# A minibinder for ribosomal RNA large subunit methyltransferase H

Target sequence, from Alphaproteobacteria: MATKLIIRAGGTMRSGPEREMVDDYMQRASLLARQTGFISIEEQAVDMRSCKSRKDETERLFDGIPNTALCIALDERGKTLTSRQIAKTLAEARDDGQGELYLVIGAADGFDPSSIPSGVRRWALGPQTWPHKLVRVMIAEQTYRALSILAGTPYHRD

Starting binder, 64 residues: NDLFDGMLDIIDRLIPLSEKKEAKYAAAGHTGLEDLPEDVGPMTAEQLMKAREILLGMIAADNQ

Predicted structure:
């Protein structure tokens, strides 16, 4: 099993408390990667400064993703999952032999929904829309939490 | 929902960090974090407190 998990987000986040927390959760997740069957846990920040519209931003985000990768967009119109359901999805991708799994976060103004490719799954963080930077921290934390569930470590409690 | 508990923990950790940064910026004569020259700047403590209030309401509703 040799799955790479990539969190791909529109816009760079250079400093501040959100940057620090994302770095911490990503480092913790990376320490769990091998024992949970993942090659790596990575973050990609996509520069959006040259984009002219939400459509342009959305297209750039998905243009960088291989056609063979499993792709999930973090979109308020998507399905809200529990942490156990997130962990199950990661495990299924791993067990199905997916080479790459992408969790995609839109730029600060969100996705253009008509520009998200067909076949991309959509997950939500509950019924509320959240500010972009908070979403980035939440997804990093949920990634670490999901890997903790798969590893059987005591971070997640039902 | 266990997702919301994780989110609350994140917000509670972010609020004091944002307050510290805002105080540093105010001491230097700036008006707030949203004036920073970064393309993706940090959230203000006020924004985080509003998000916290919304999230607490969701948690309370979910527990009932």
């Amino acid at each position: 099993m040799a799955t790479k998990l990539i969190i791909r987000a529109g816009g760079t986040m250079r400093s501040g408390p959100e940057r620090e927390m994302v770095d911490d959760y990503m480092q913790r997740a990376s320490l769990l990667a091998r024992q949970t069957g993942f090659i790596s846990i990575e973050e990609q920040a996509v520069d959006m400064r040259s984009c002219k519209s939400r459509k342009d931003e959305t297209e750039r985000l998905f243009d960088g993703i291989p056609n063979t990768a499993l792709c999930i967009a973090l979109d308020e119109r998507g399905k809200t999952l529990t942490s156990r359901q997130i962990a199950k999805t990661l495990a299924e991708a791993r067990d199905d032999g997916q080479g790459e799994l992408y969790l995609v976060i839109g730029a600060a103004d969100g996705f253009d929904p008509s520009s998200i490719p067909s076949g991309v799954r959509r997950w939500a963080l509950g019924p509320q829309t959240w500010p972009h930077k908070l979403v980035r921290v939440m997804i990093a934390e949920q990634t670490y939490r999901a890997l903790s569930i798969l590893a059987g470590t005591p971070y997640h409690r039902d | 929902n266990d997702l919301f508990d994780g989110m609350l923990d994140i917000i509670d950790r972010l609020i004091p960090l944002s307050e510290k940064k805002e105080a540093k910026y105010a001491a230097a004569g700036h008006t707030g974090l949203e004036d920073l020259p970064e393309d993706v700047g940090p959230m203000t403590a006020e924004q985080l407190m509003k998000a916290r209030e919304i999230l607490l309401g969701m948690i309370a509703a979910d527990n009932q």

The site combines a nonpolar surface, including target Met21, Leu125, Trp130, Val137 and Met138, with polar neighbours such as Asp24, Tyr25 and Lys133. The binder's first helix lies across it, a loop passes target Lys133, and the second helix meets target Trp130.

All structures and binding effects here are computed, and none is measured. Each round changes the parent sequence, meaning the best binder so far.

## The two helices and the N-terminus

In round 1, predicted affinity after swapping methionine 58 to tyrosine stands about level with that of the parent sequence. Both side chains rest against target Pro127, Gln128 and Trp130. Tyrosine adds a hydrogen bond to Gln128, but the binder loop loses backbone bonds to target Lys133 and Glu18, which may offset it. Methionine stays.

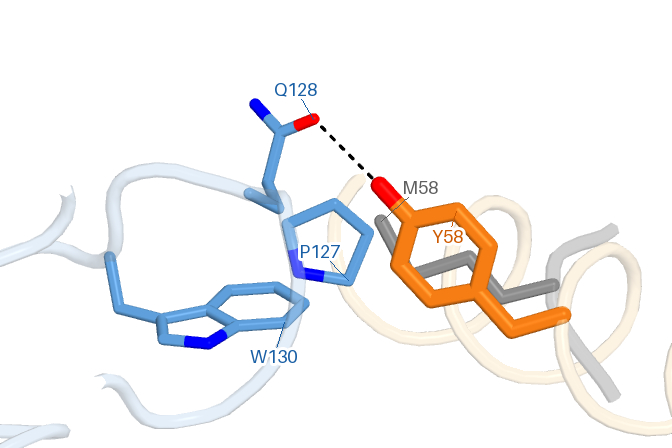
Methionine 58 to tyrosine, with the old side chain gray, the new one orange, and target Pro127, Gln128 and Trp130 blue. In every panel, a dashed line is a polar contact in that particular model; some don't hold up in repeat predictions, and the text doesn't count them.

Round 2 swaps isoleucine 10 to histidine, and the prediction is weakened binding. Isoleucine sits in the first helix among target Met21, Val137, Met138 and Glu141. The variant cannot be placed reliably, so a mismatch between its polar ring and this largely greasy pocket is only an inference. The swap is dropped.

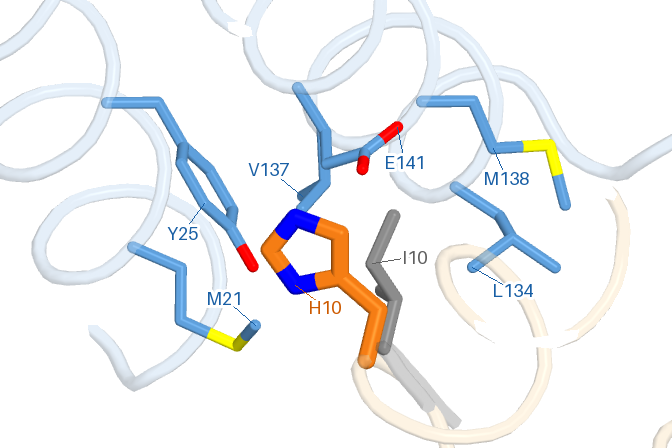
Isoleucine 10 to histidine, overlaid on the parent's pose, with target Met21, Val137, Met138 and Glu141.

Round 3 evaluates asparagine 1 to threonine, which neither helps nor hurts modelled binding. Asparagine only grazes target Thr80 and Thr82, and threonine holds no lasting contact, so little seems to be at stake at this terminus. The parent sequence is unchanged.

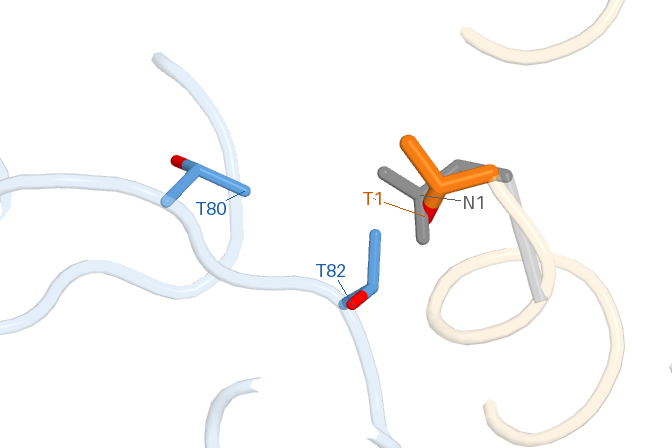
Asparagine 1 to threonine, near target Thr80 and Thr82.

For round 4, consider isoleucine 10 to valine. Predicted affinity rises greatly, and the variant becomes the parent sequence. Valine keeps target Val137, Met138 and Glu141 as neighbours and trades Met21 for Tyr25. Binder Asn1 and Leu3 also gain hydrogen bonds to target Leu81 and Gln142, respectively. A branched, nonpolar side chain one carbon smaller may let the helix seat better.

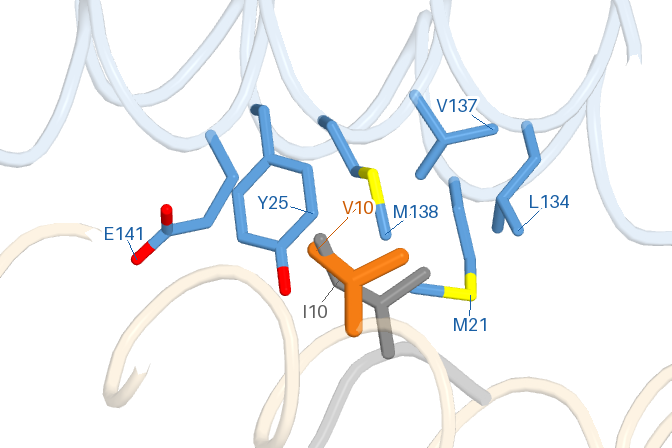
Isoleucine 10 to valine, among target Met21, Tyr25, Val137, Met138 and Glu141.

Round 5 combines valine 40 to arginine, methionine 49 to arginine and methionine 58 to isoleucine. The modelled grip tightens, and all three carry forward. Binder position 40 gives up its contacts with target Lys133, while position 49 has no steady partner before or after. Binder Ile58 retains target Pro127 and Trp130 but leaves Gly126 and Gln128, and binder Leu55 regains the Trp130 contact it lost in round 4. These contacts do not clearly explain the gain, and no swap can be credited alone.

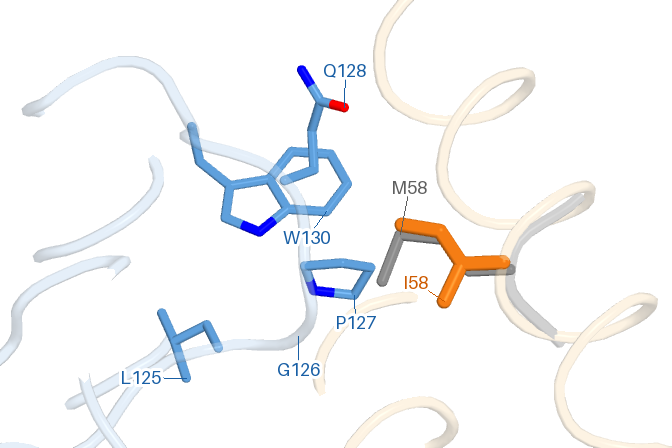
Methionine 58 to isoleucine, beside target Gly126, Pro127, Gln128 and Trp130.

If the binder is given valine 10 to alanine, arginine 13 to glutamate and leucine 17 to phenylalanine, as in round 6, it is expected to bind far worse. Alanine no longer reaches target Tyr25 or Val137, suggesting an underfilled pocket. Glutamate forms a salt bridge with target Arg28 but puts negative charge beside target Asp24, arginine's former partner. Phenylalanine keeps leucine's contacts. The first two swaps are plausible causes, though neither is isolated, and none is kept.

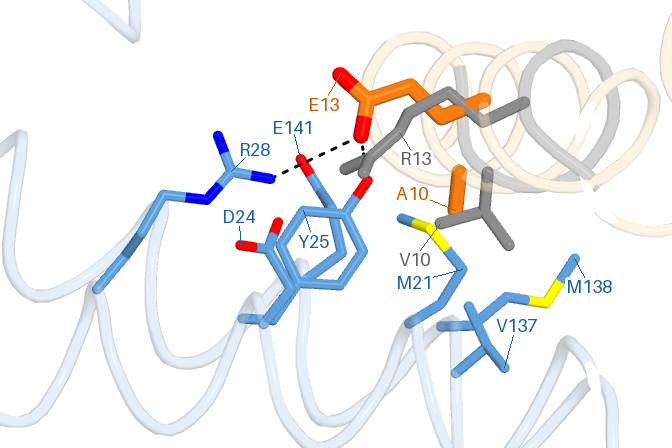
Valine 10 to alanine and arginine 13 to glutamate, with target Asp24, Tyr25, Arg28 and Val137.

In round 7, after aspartate 12 to leucine, histidine 30 to leucine and glycine 57 to proline, computed affinity stands far below that of the parent sequence. None of the original residues steadily touches the target, and the variant's placement is uncertain, so contacts offer no explanation. Proline lacks the backbone hydrogen that helices rely on and may disrupt the second helix. All three are discarded.

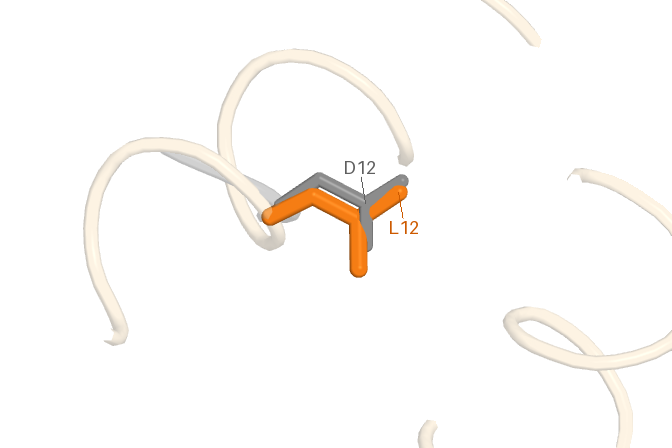
Aspartate 12 to leucine, with no target residue near enough to draw.

## The Trp130 patch and the flanks of the first helix

Round 8 swaps leucine 55 to phenylalanine, and the computed call is weaker binding. Either residue touches target Trp130, but with phenylalanine, binder Ala51 and Ile54 lose that tryptophan, and Ile54 also loses target Gln128. The bulkier ring may push its neighbours away. Leucine stays.

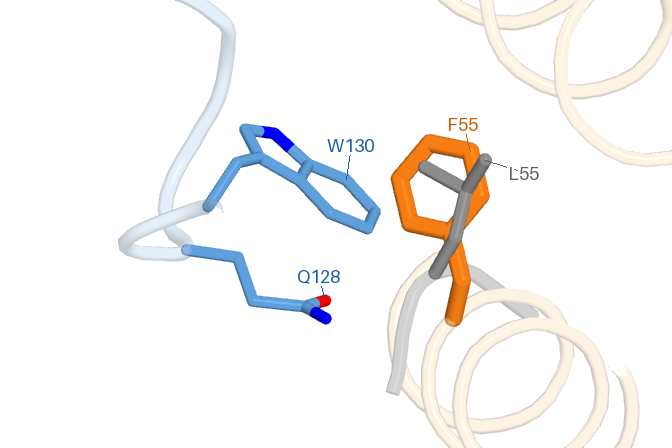
Leucine 55 to phenylalanine, beside target Gln128 and Trp130.

Round 9 tests phenylalanine 4 to alanine, which hurts predicted binding. The ring lies against target Gly126, whereas alanine finds no stable contact, and binder Asn1 also slips off target Thr82. Glycine leaves its backbone accessible, and covering it probably takes more than a methyl group. Phenylalanine is retained.

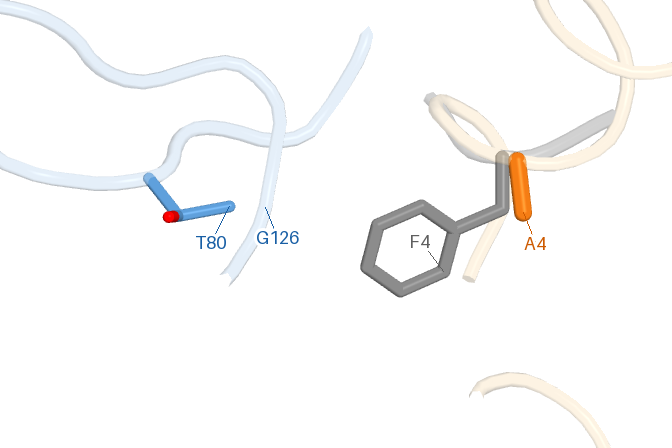
Phenylalanine 4 to alanine, near target Thr80 and Gly126.

Take aspartate 9 to lysine in round 10. Expected affinity is neither raised nor lowered. Aspartate pairs with target Arg145 but lies near the like-charged Glu141. Lysine instead faces a like charge in Arg145 and leans on target Tyr155. Each charge seems to bring a benefit and a cost, and aspartate stays.

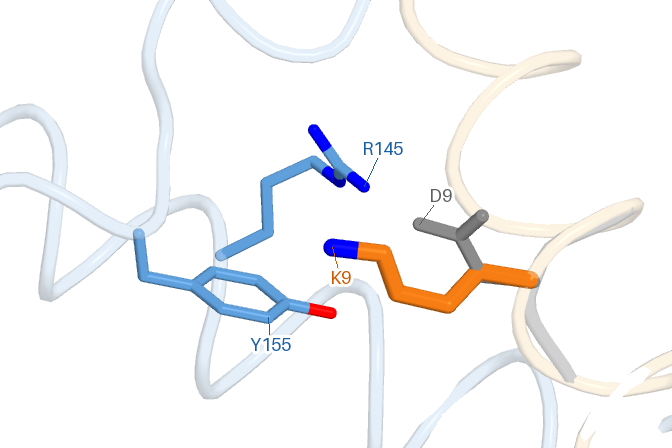
Aspartate 9 to lysine, with target Arg145 and Tyr155.

With alanine 51 to tyrosine in round 11, the predicted grip neither tightens nor loosens. Tyrosine keeps target Trp130 and extends to Pro131 and Leu134. The contacts do not show why the wider coverage brings no benefit, and the swap is not adopted.

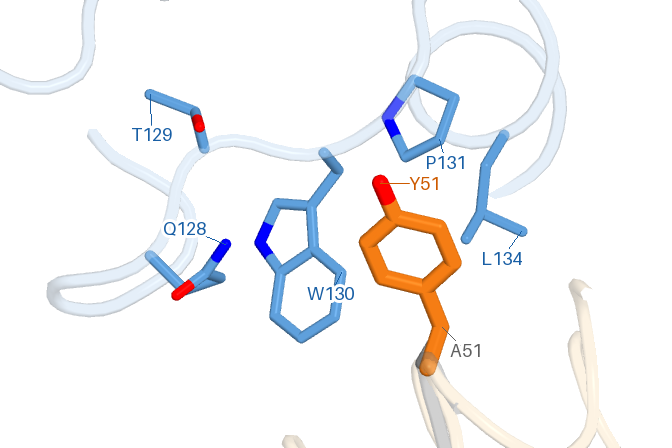
Alanine 51 to tyrosine, beside target Trp130, Pro131 and Leu134.

## The binder loop and the helix faces

Given proline 42 to asparagine in round 12, the binder is predicted to bind much as before. Proline's contact with target Pro17 gives way to contact with target Glu18 and a hydrogen bond to Lys133. Neighbouring loop residues gain hydrogen bonds too, but losing proline's rigidity may cancel these gains. Proline remains.

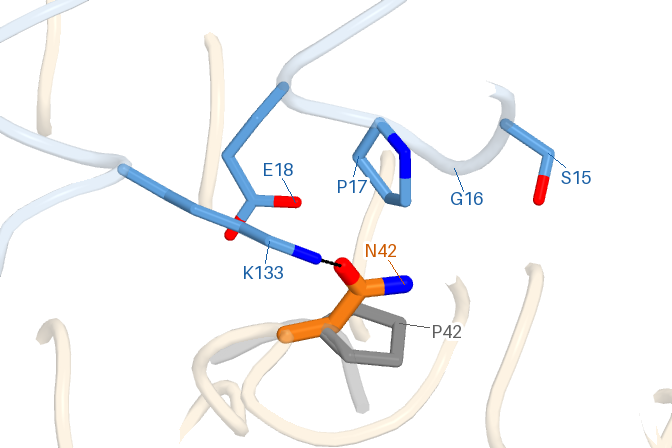
Proline 42 to asparagine, near target Pro17, Glu18 and Lys133.

Round 13 brings methionine 7 to tyrosine, glutamate 38 to tyrosine and proline 42 to lysine, and modelled affinity stands below that of the parent sequence. Binder Tyr7 keeps target Leu125, Trp130 and Met138 and adds a hydrogen bond to the Leu125 backbone. However, binder Leu3, Phe4 and Ile11 lose target Leu125, Gly126 and Leu134, respectively, which hints at crowding. In the loop, position 38 loses a salt bridge to target Arg14, while position 42 gains one to target Glu18. The effects cannot be separated, and the set is dropped.

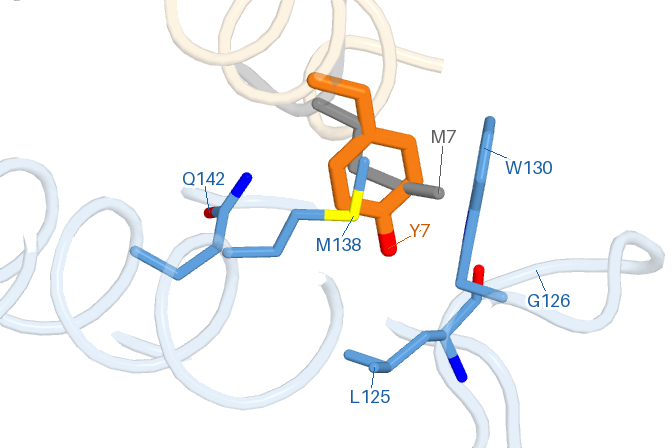
Methionine 7 to tyrosine, among target Leu125, Gly126, Trp130 and Met138.

Round 14 swaps arginine 13 to leucine, serine 18 to proline and arginine 40 to methionine, and the prediction is reduced binding. Leucine still touches target Met21 but forfeits the salt bridge to Asp24 and the hydrogen bond to Tyr25. Proline loses serine's faint contact with target Pro17 and may strain the first helix. Together these costs could outweigh the new backbone bond from binder Met40 to target Lys133. None carries forward.

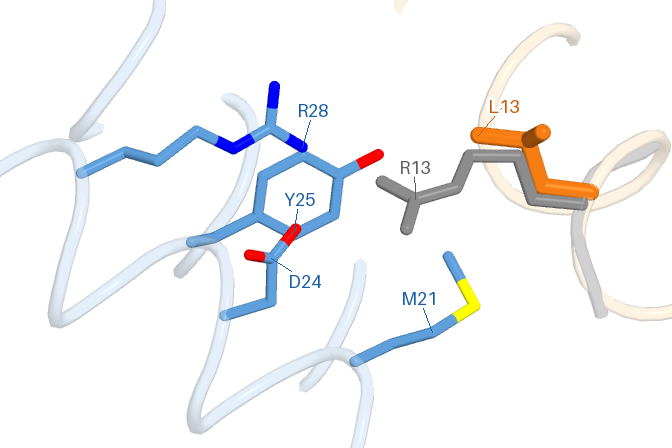
Arginine 13 to leucine, with target Met21, Asp24, Tyr25 and Arg28.

Round 15 evaluates glycine 41 to arginine, which helps predicted binding and enters the parent sequence. Both residues bond to target Lys133 through their backbone. The gains appear nearby, where binder Glu38 forms a backbone hydrogen bond to Lys133 and binder Asp39 settles against target Arg14, bonding backbone to backbone. Replacing a flexible glycine may favor a loop shape that suits the target.

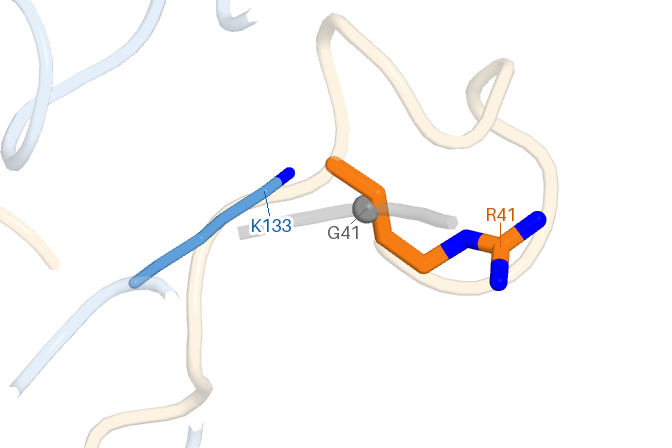
Glycine 41 to arginine, beside target Lys133.

For round 16, consider leucine 3 to isoleucine, alanine 51 to isoleucine and leucine 55 to phenylalanine. Computed affinity is lowered, and the parent sequence stays. Binder Ile3 keeps target Gln142 but trades Leu125 for Ile86, and binder Ile51 adds target Pro131 and Leu134. Binder Phe55 still meets target Trp130, while binder Met7 loses it. Round 8 makes the phenylalanine a suspect, though the other swaps may contribute.

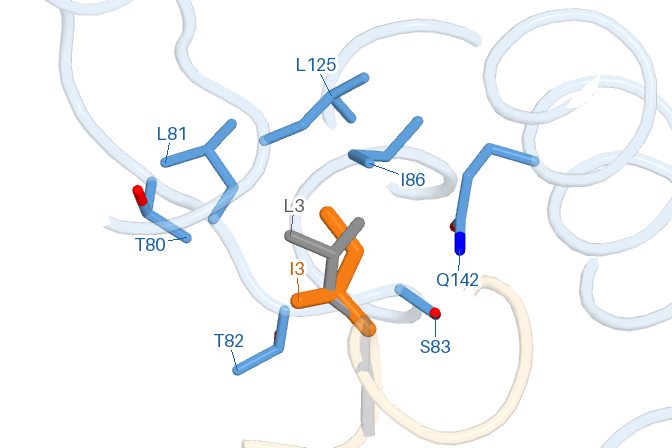
Leucine 3 to isoleucine, near target Ile86, Leu125 and Gln142.

## The whole interface

The best design is the round 15 variant, which is predicted to bind far better than the start. It differs from the start at Val10, Arg40, Arg41, Arg49 and Ile58.

Its sequence: NDLFDGMLDVIDRLIPLSEKKEAKYAAAGHTGLEDLPEDRRPMTAEQLRKAREILLGIIAADNQ

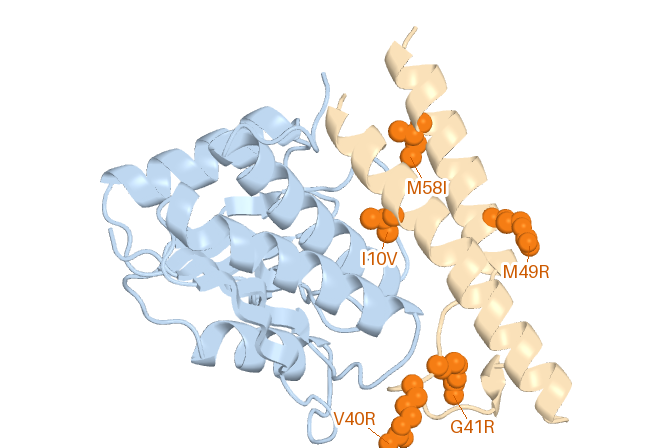
The final complex, with the target pale blue, the binder pale orange and side chains that differ from the start as orange spheres.

The predictions favor a nonpolar face on the binder's first helix, made of Leu3, Phe4, Met7, Val10, Ile11, Leu14 and Leu17. Position 10 does best with compact, branched valine, and position 4 prefers its ring to alanine. Binder Arg13 appears well matched to target Asp24 and Tyr25, although it is never changed alone. Around target Trp130, the favored binder uses aliphatic Ala51, Ile54, Leu55 and Ile58. Its loop does better with arginine than glycine at position 41 and offers backbone hydrogen bonds to target Arg14 and Lys133.

The predictions argue against histidine at binder position 10 and phenylalanine at 55, and less certainly against alanine at 10, tyrosine at 7 and proline substitutions in the helices. Extra contacts alone, as with tyrosine at 51 or 58, need not improve predicted binding, so each swap is best judged together with what its neighbours gain or lose.